User: How can a small helical protein grip a site where greasy and aromatic side chains lie across strands, helices and loops, mixed with polar groups that resist burial? The target is a PAS domain-containing protein from an Anaerolineales bacterium, and the binder has 65 residues.

Target: MDKNKITLQDYAFFNRLLEGCQIVSRDFRYLFLNEVILEHGKRPWEELLGKTMMEVYPGIENTEMFAKLKEVMETGMPERMLNHFTYPDGSEAWFDLNILPWPDGALILSLDISAQKRLEQIEGTQR

Starting binder: DEEDEMTKGVSPEFKKYLAKSMKKFFKKNLSDFSDEDFKLLEDFLKKGKFQKAMGLISFLLRLQQ

Predicted structure:
């Protein structure tokens, strides 16, 4: 792998990655969100940037994801988890999260795997 | 050339903080990549292209896996 040849043109090609990207502070405030993560959360950036996760999603502090997020910030060790999210309207989604330490916070990379999970649930009952 | 739409309304102080944190993350976690890659990050950040800067970071992280 040639790590020395990433150019502006290569970046333009990969700007279309499907991963949601968010950065949260040590106080759990949203510092950065890309377009993909806004689609995952079904919220515009104006409702998120600068607010805490708890302000946006009351009760999120009691989830496994939040516990992993705190653990990453405390230990500095990356974590990966499967996160099952239920939206206020009752619809559901599954996200494959990669949680990494960030200076004074954490980076959360999110891939929507809901279609794969629905397929696995159907096939899991027969195999 | 254009500044990211999603950061247009945020303060210059916040943008400076975010740029600093992205560069610090690169130096700590992506140091095996070339000085040219870091310069590309700096160029995006100087131009206010934070979405492209984060895209570069996420892409390089995938190359390390």
């Amino acid at each position: 792998m040639d790590k020395n040849k990433i150019t502006l043109q290569d970046y333009a090609f990969f700007n279309r990655l499907l991963e949601g990207c968010q950065i949260v502070s040590r106080d759990f405030r949203y510092l950065f969100l890309n377009e993909v993560i806004l689609e995952h959360g079904k919220r515009p950036w104006e409702e998120l940037l600068g607010k805490t996760m708890m302000e946006v999603y009351p009760g999120i502090e009691n989830t496994e994801m939040f516990a992993k997020l705190k653990e990453v910030m405390e230990t500095g060790m990356p974590e990966r988890m499967l996160n099952h999210f239920t939206y206020p309207d009752g619809s559901e989604a599954w996200f494959d999260l990669n949680i990494l330490p960030w200076p004074d916070g954490a980076l959360i990379l999110s891939l929507d795997i809901s279609a794969q999970k629905r397929l696995e649930q159907i096939e899991g009952t027969q195999r | 050339d254009e500044e990211d739409e999603m950061t247009k309304g945020v303060s210059p102080e916040f943008k400076k903080y975010l740029a600093k944190s992205m560069k610090k993350f690169f130096k700590k976690n992506l140091s095996d990549f070339s000085d040219e890659d870091f310069k590309l990050l700096e160029d995006f950040l100087k131009k206010g292209k934070f979405q492209k800067a984060m895209g570069l970071i996420s892409f390089l992280l995938r190359l390390q896996q």

Advisor: It has to cover nonpolar surface with side chains of matching shape, while leaving buried polar groups a hydrogen-bond partner. All structures and outcomes here come from computational prediction and are experimentally untested. Each mutant is compared with the parent sequence, meaning the best binder up to that point.

User: Does L18F/Q51Y give the target a stronger predicted partner than the parent sequence?

Advisor: No, a much weaker one, with no reliable docking position. In the parent, binder L18 rests on target F32, while binder Q51 touches target N34 and hydrogen-bonds to the backbone of L33. Either ring could crowd this patch, but their effects can't be separated.

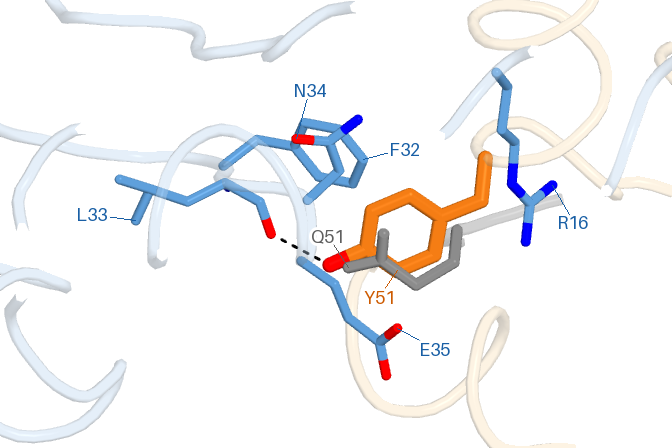
Q51Y beside target F32, L33 and N34, with the old side chain gray, the new one orange and target residues blue. Throughout, dashed lines are the polar contacts of just the one model drawn; the text goes by what most predictions agree on, which may be fewer bonds.

User: Does F25M/Q51F push the predicted affinity up or down?

Advisor: Down, and the binding mode becomes uncertain. Binder F25 lies against target W102 and P103, which offer good surfaces for a flat ring. Methionine gives up that shape, and phenylalanine at 51 has no side-chain hydrogen-bonding group. Either could contribute.

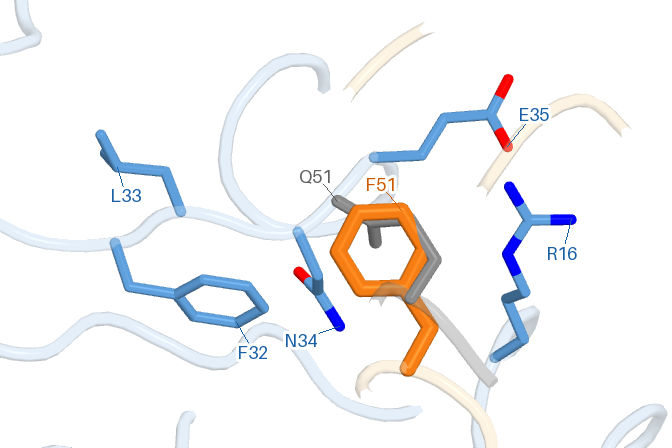
Q51F near target F32, L33 and N34.

User: Characterise the effect of M54Q on binding.

Advisor: Very unfavourable: predicted binding suffers, and no convincing complex forms. Binder M54, in helix 4, nestles against target C21, F32 and L107. Glutamine is about as long, so the likely problem is polarity: its amide would give up water for a greasy surface.

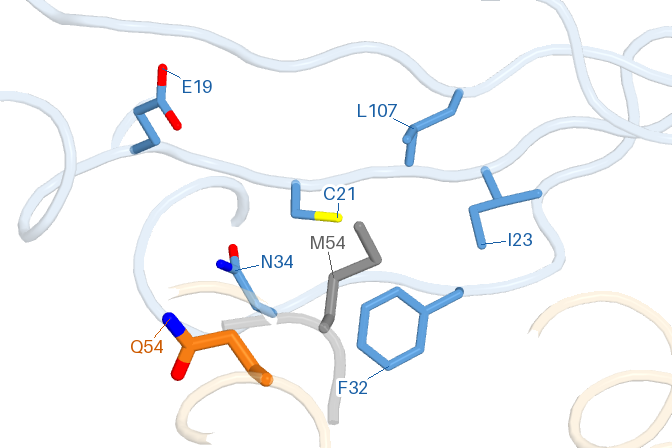
M54Q among target C21, F32 and L107.

User: Is F14N/S21M predicted to be a stronger partner?

Advisor: No, a far weaker one, without a dependable pose. Binder F14 covers target L31, and binder S21 both touches and hydrogen-bonds to target W102. The mutant removes a hydrophobic ring and a small hydroxyl together, so neither can be singled out.

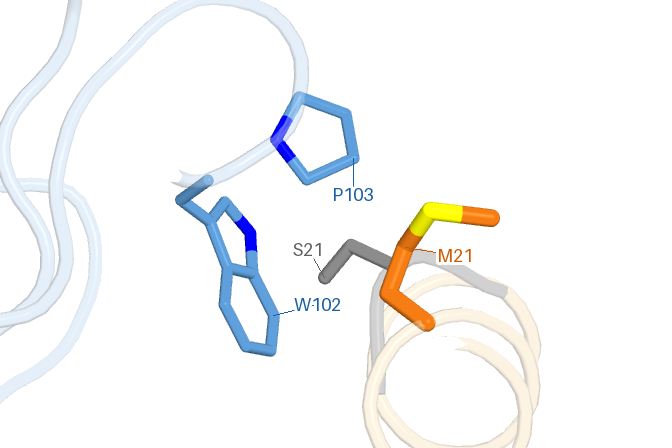
S21M beside target W102 and P103.

User: Which way does F33W move the modelled affinity?

Advisor: Sharply down, leaving the binder's placement unclear. Binder F33 sits in a loop and touches only target K3. That contact hardly explains so large a loss, though the bigger indole might disturb the binder's own packing.

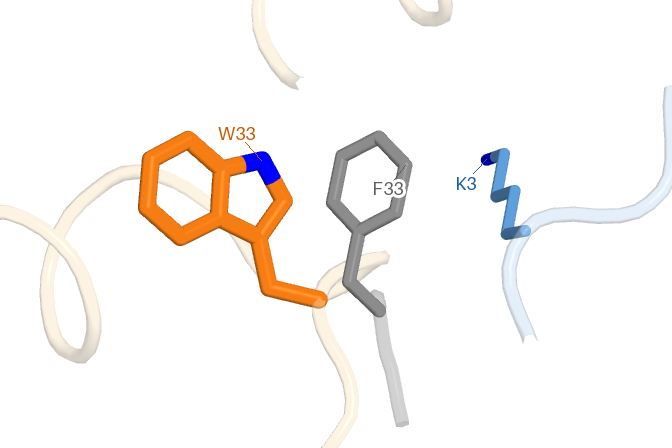
F33W near target K3, overlaid on the parent's pose.

User: What is the effect of L18Y?

Advisor: Strongly unfavourable in the prediction, with no settled pose. Binder L18, in helix 2, meets target F32 with a compact, nonpolar side chain. Tyrosine adds bulk and a hydroxyl, and the space may tolerate neither.

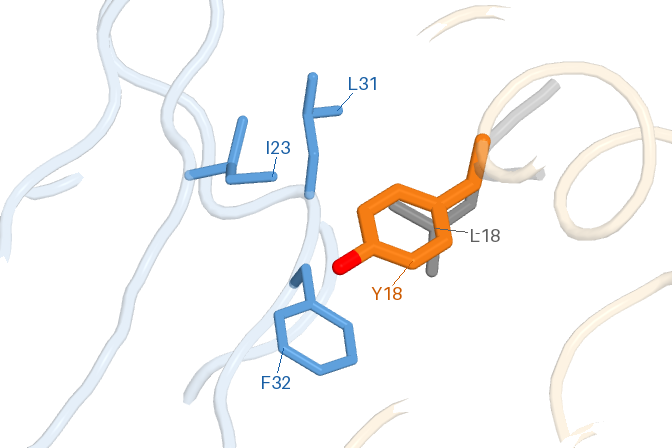
L18Y near target I23, L31 and F32.

User: Does L18Q make a stronger predicted partner?

Advisor: No, a much weaker one, again without a trustworthy complex. Glutamine is closer to leucine in size but puts an amide beside target F32. Taken with the aromatic replacements, this suggests that position 18 needs both modest size and nonpolar character.

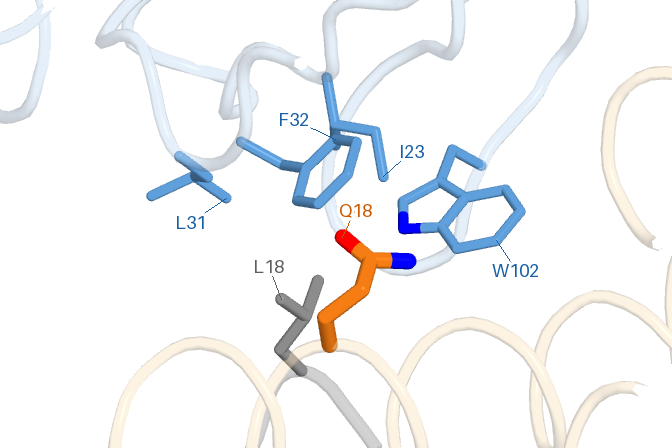
L18Q near target I23, L31, F32 and W102.

User: Does Q51I/F59Y raise or lower the predicted affinity?

Advisor: It lowers it greatly, and the pose is unresolved. Isoleucine cannot reproduce the side-chain hydrogen bond from binder Q51 to target L33. Tyrosine adds a hydroxyl where binder F59 meets target F14. Both are plausible costs.

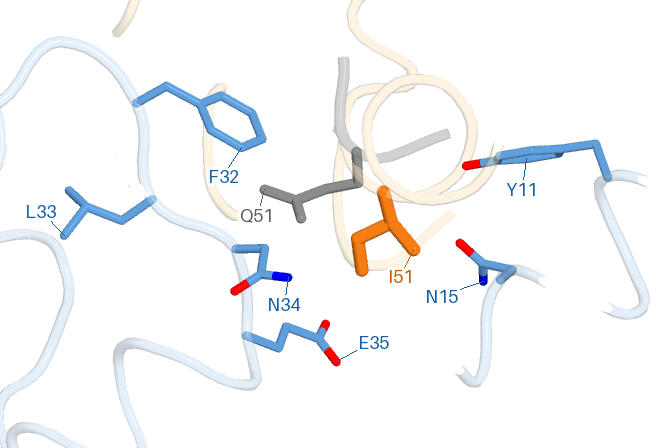
Q51I near target F32, L33 and N34, overlaid on the parent's pose.

User: Characterise the effect of F50I/F59P.

Advisor: Very unfavourable: modelled binding suffers, with no clear docking. Binder F50 only grazes target F32, whereas binder F59 leans on target F14. Proline removes that ring and may distort helix 4, although F50I could also matter.

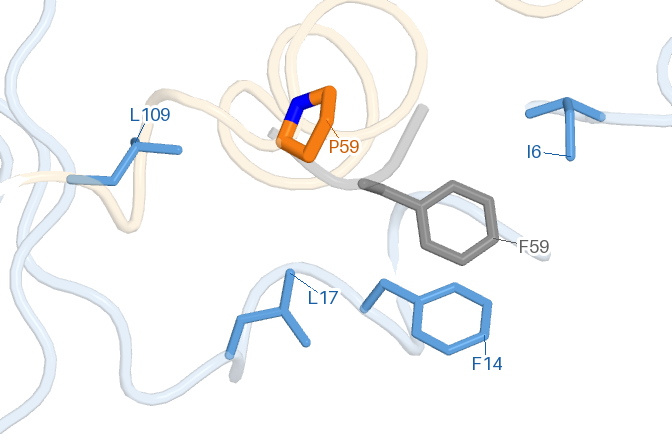
F59P near target I6, F14 and L109, overlaid on the parent's pose.

User: Does K24R/D32N give the target a stronger predicted partner?

Advisor: No, a weaker one, whose placement is uncertain. Binder K24 lies against target P103, and binder D32 has no persistent target contact. Arginine keeps the positive charge and asparagine removes a negative one. The contacts don't explain why these mild changes hurt.

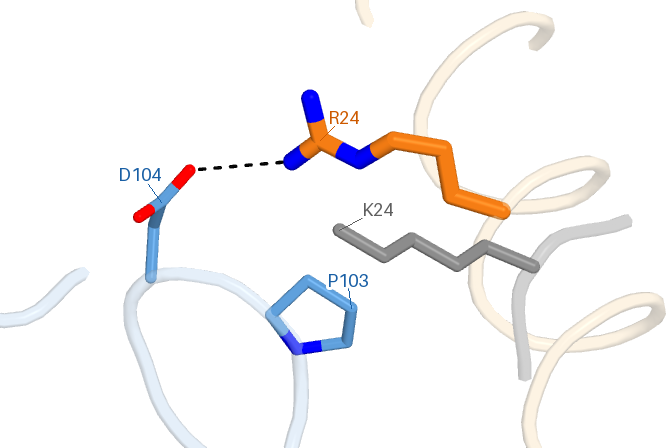
K24R beside target P103 and D104.

User: Does F25R send the computed affinity up or down?

Advisor: Far down, with no credible pose. Arginine replaces the ring on target W102 and P103 with a flexible, charged chain. Although arginine can stack on tryptophan, this spot appears to prefer phenylalanine's rigid, nonpolar face.

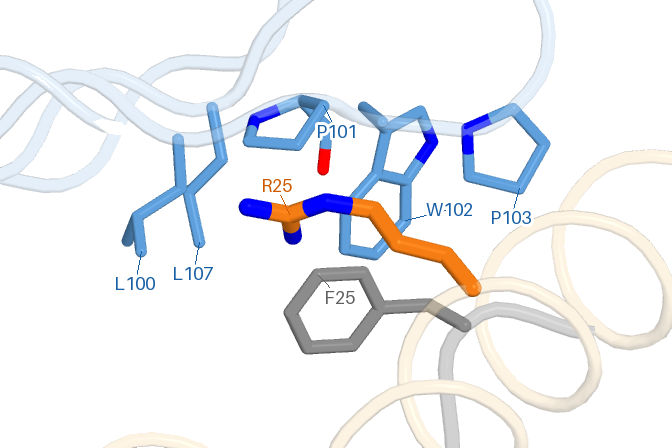
F25R near target W102 and P103, overlaid on the parent's pose.

User: How does F33Y affect binding?

Advisor: Favourably: predicted binding improves, and this becomes the parent sequence. Binder Y33 loses phenylalanine's contact with target K3 and makes no lasting replacement. Elsewhere, binder M6 leaves target N34, E35 and L38 and gains F32. The benefit may be indirect, with the loop accommodating a hydroxyl better than tryptophan's second ring.

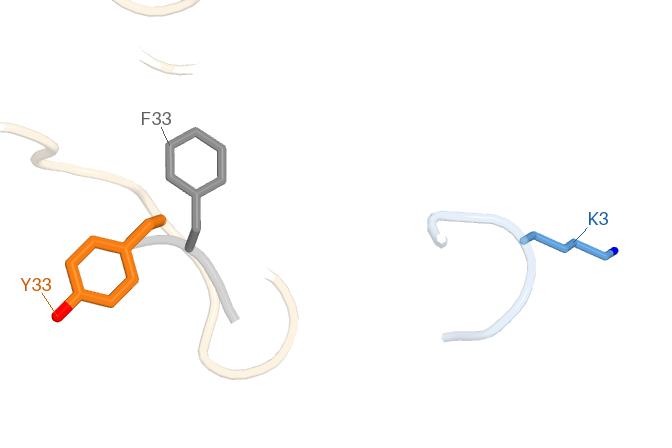
F33Y near target K3.

User: Is G9K/Y17F a stronger predicted partner than this parent?

Advisor: Yes, a stronger one, and both mutations carry forward. Binder G9 had no stable contact, but K9 reaches target W45, where its methylene chain can lie along the indole. Binder Y17 only brushed target L31, P103 and D104, while F17 settles on L31. Binder M6 loses target L33. Either new contact could account for the gain.

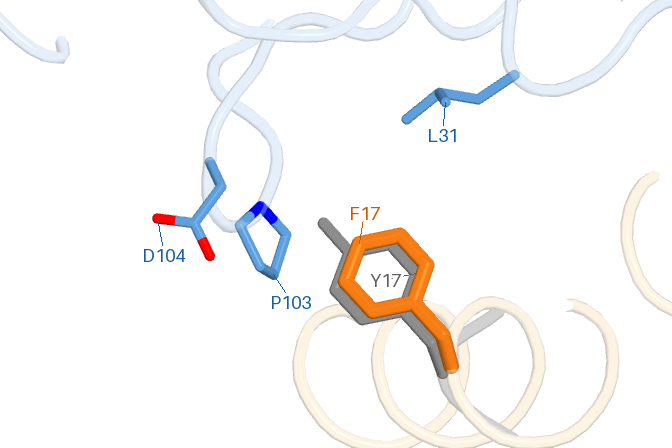
Y17F near target L31, P103 and D104.

User: Does F44Y/Q51F push the predicted affinity up or down?

Advisor: Steeply down. Binder F44 has no regular contact in this parent, and Y44 gains one with target L8. Binder F51 still touches target F32 and N34, but Q51's hydrogen bonds to the backbone of target L33 and E35 disappear. Leaving that backbone unpartnered is a plausible cause, though the mutations arrive together.

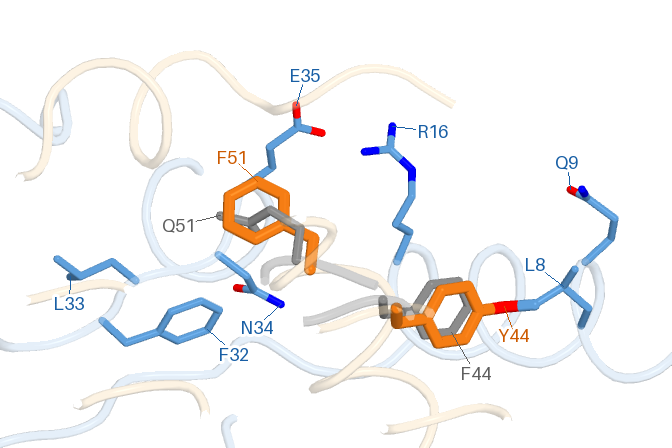
Q51F and F44Y with target L8, F32, L33, N34 and E35.

User: Characterise the effect of K24F.

Advisor: Unfavourable: predicted binding suffers. Binder F24 touches target P103 just as lysine did, so the contacts offer no explanation. The ring finds no additional partner, and lysine's slim, flexible chain may simply suit this spot better.

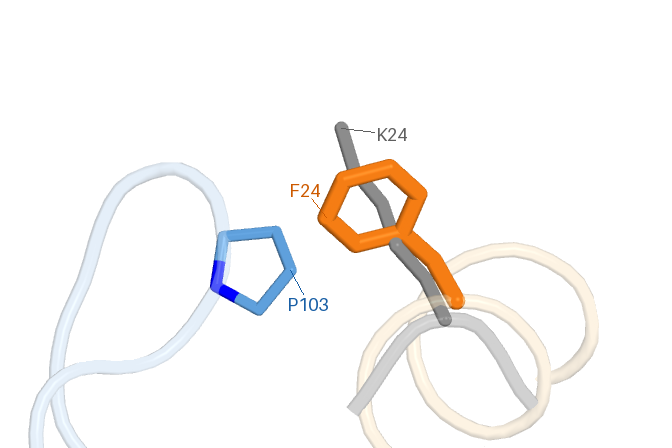
K24F beside target P103.

User: Does V10Y give the target a stronger predicted partner?

Advisor: Yes, a much stronger one, which becomes the parent sequence. Binder V10, in a loop, scarcely reaches target L49. Y10 presses against it and hydrogen-bonds to the backbone of target L31, so the gain probably comes from combining reach with a polar anchor.

The wider interface adjusts too. Binder M6 regains target L33, binder S21 meets target P103, and binder K52 forms a backbone hydrogen bond with target Y11. Binder L18 loses target F32, and binder Q51 loses its bond to target E35.

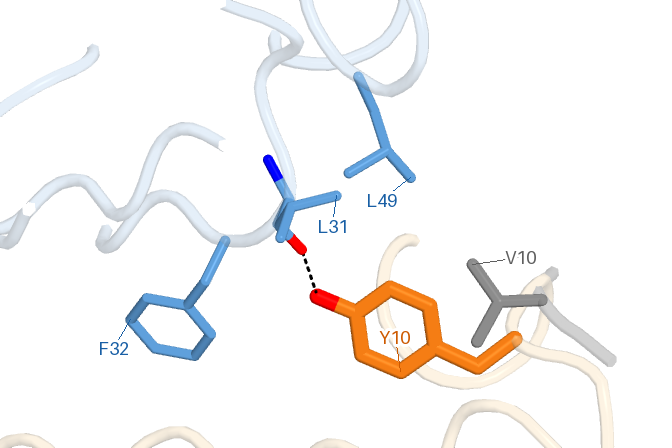
V10Y with target L31, F32 and L49.

User: Does E36D move the modelled affinity up or down?

Advisor: Neither direction, it seems, so the parent stays. Both acids at binder position 36 only skim target K5, and shortening the chain keeps the charge. Binder K52 loses its packing and hydrogen bond with target Y11 at no evident cost.

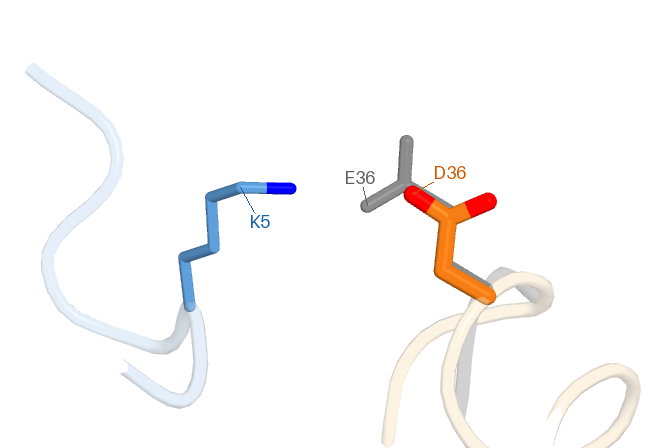
E36D near target K5.

User: What does E5L do to binding?

Advisor: It is unfavourable: predicted binding weakens. Binder E5 grazes target W45, and leucine makes no sustained contact there. Its neighbour M6 loses target F32, L33 and L49, suggesting that the mutation shifts helix 1 away from a useful hydrophobic patch.

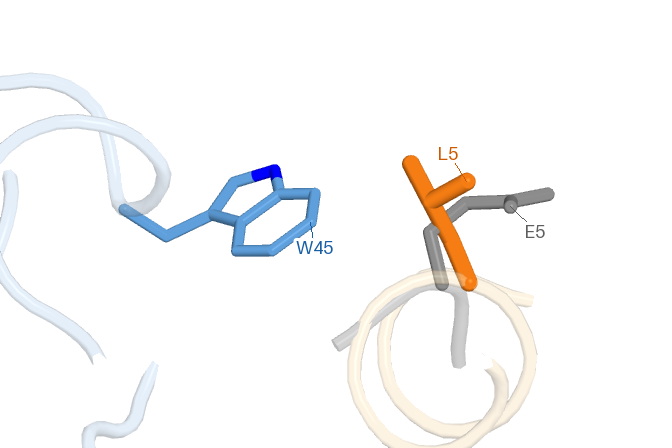
E5L near target W45.

User: Is F44Y alone a stronger predicted partner?

Advisor: No, a roughly equivalent one, and it isn't kept. Binder F44 touches target Y11 in this parent, while Y44 has no consistent contact, and binder K52 also lets go of Y11. This tolerance points toward Q51F as the main liability in F44Y/Q51F, although the parent differed.

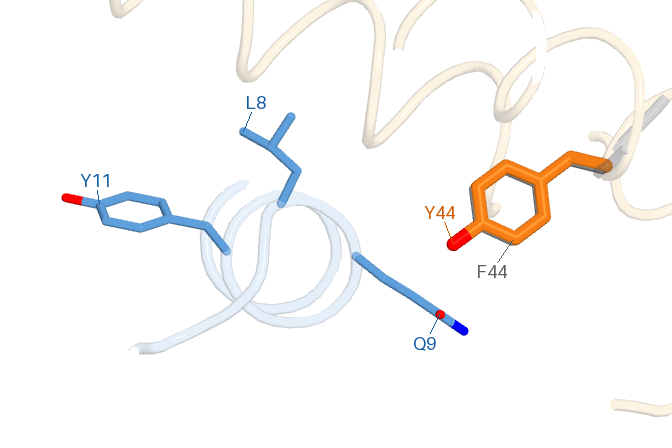
F44Y near target L8, Q9 and Y11.

User: Which design is best overall?

Advisor: The one carrying G9K/V10Y/Y17F/F33Y. It is predicted to bind far better than the starting binder, and its modelled interface is well defined.

Final binder: DEEDEMTKKYSPEFKKFLAKSMKKFFKKNLSDYSDEDFKLLEDFLKKGKFQKAMGLISFLLRLQQ

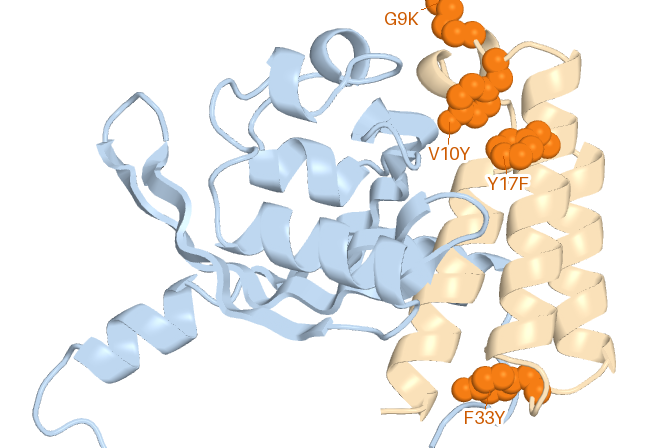
The final complex, with the target pale blue, the binder pale orange and side chains that differ from the start as orange spheres.

User: What does this target want from a binder?

Advisor: The predictions favour broad hydrophobic coverage with well-placed bonds to the target's backbone. On the strands, that means nonpolar binder M54 against target C21, F32 and L107, and binder F14 on target L31. Binder Y10 supplies a ring for target L49 and a hydrogen bond to L31, while binder Q51 supplies an amide for the backbone of target L33. Every mutant replacing Q51 fares worse, though each carries another mutation.

Around that centre, binder M6 covers target F32, L33, W45 and L49, with binder K9 also on W45. Binder S21, M22, K24 and F25 enclose the target's W102 and P103, with an aromatic preferred at 25 and lysine at 24. Binder F59 covers target I6, F14 and L18. Binder F44, K52 and L56 meet target Y11, although the contacts from 44 and 52 seem dispensable.

The predictions also favour leucine at binder position 18 and tyrosine at 33, even without firm target contacts in the final complex. They argue against polar or charged replacements at 18, 25 and 54, extra ring bulk at 18, 24 and 33, and leucine at 5. Added hydrophobic surface appears most useful when it reaches a partner and leaves nearby backbone groups satisfied.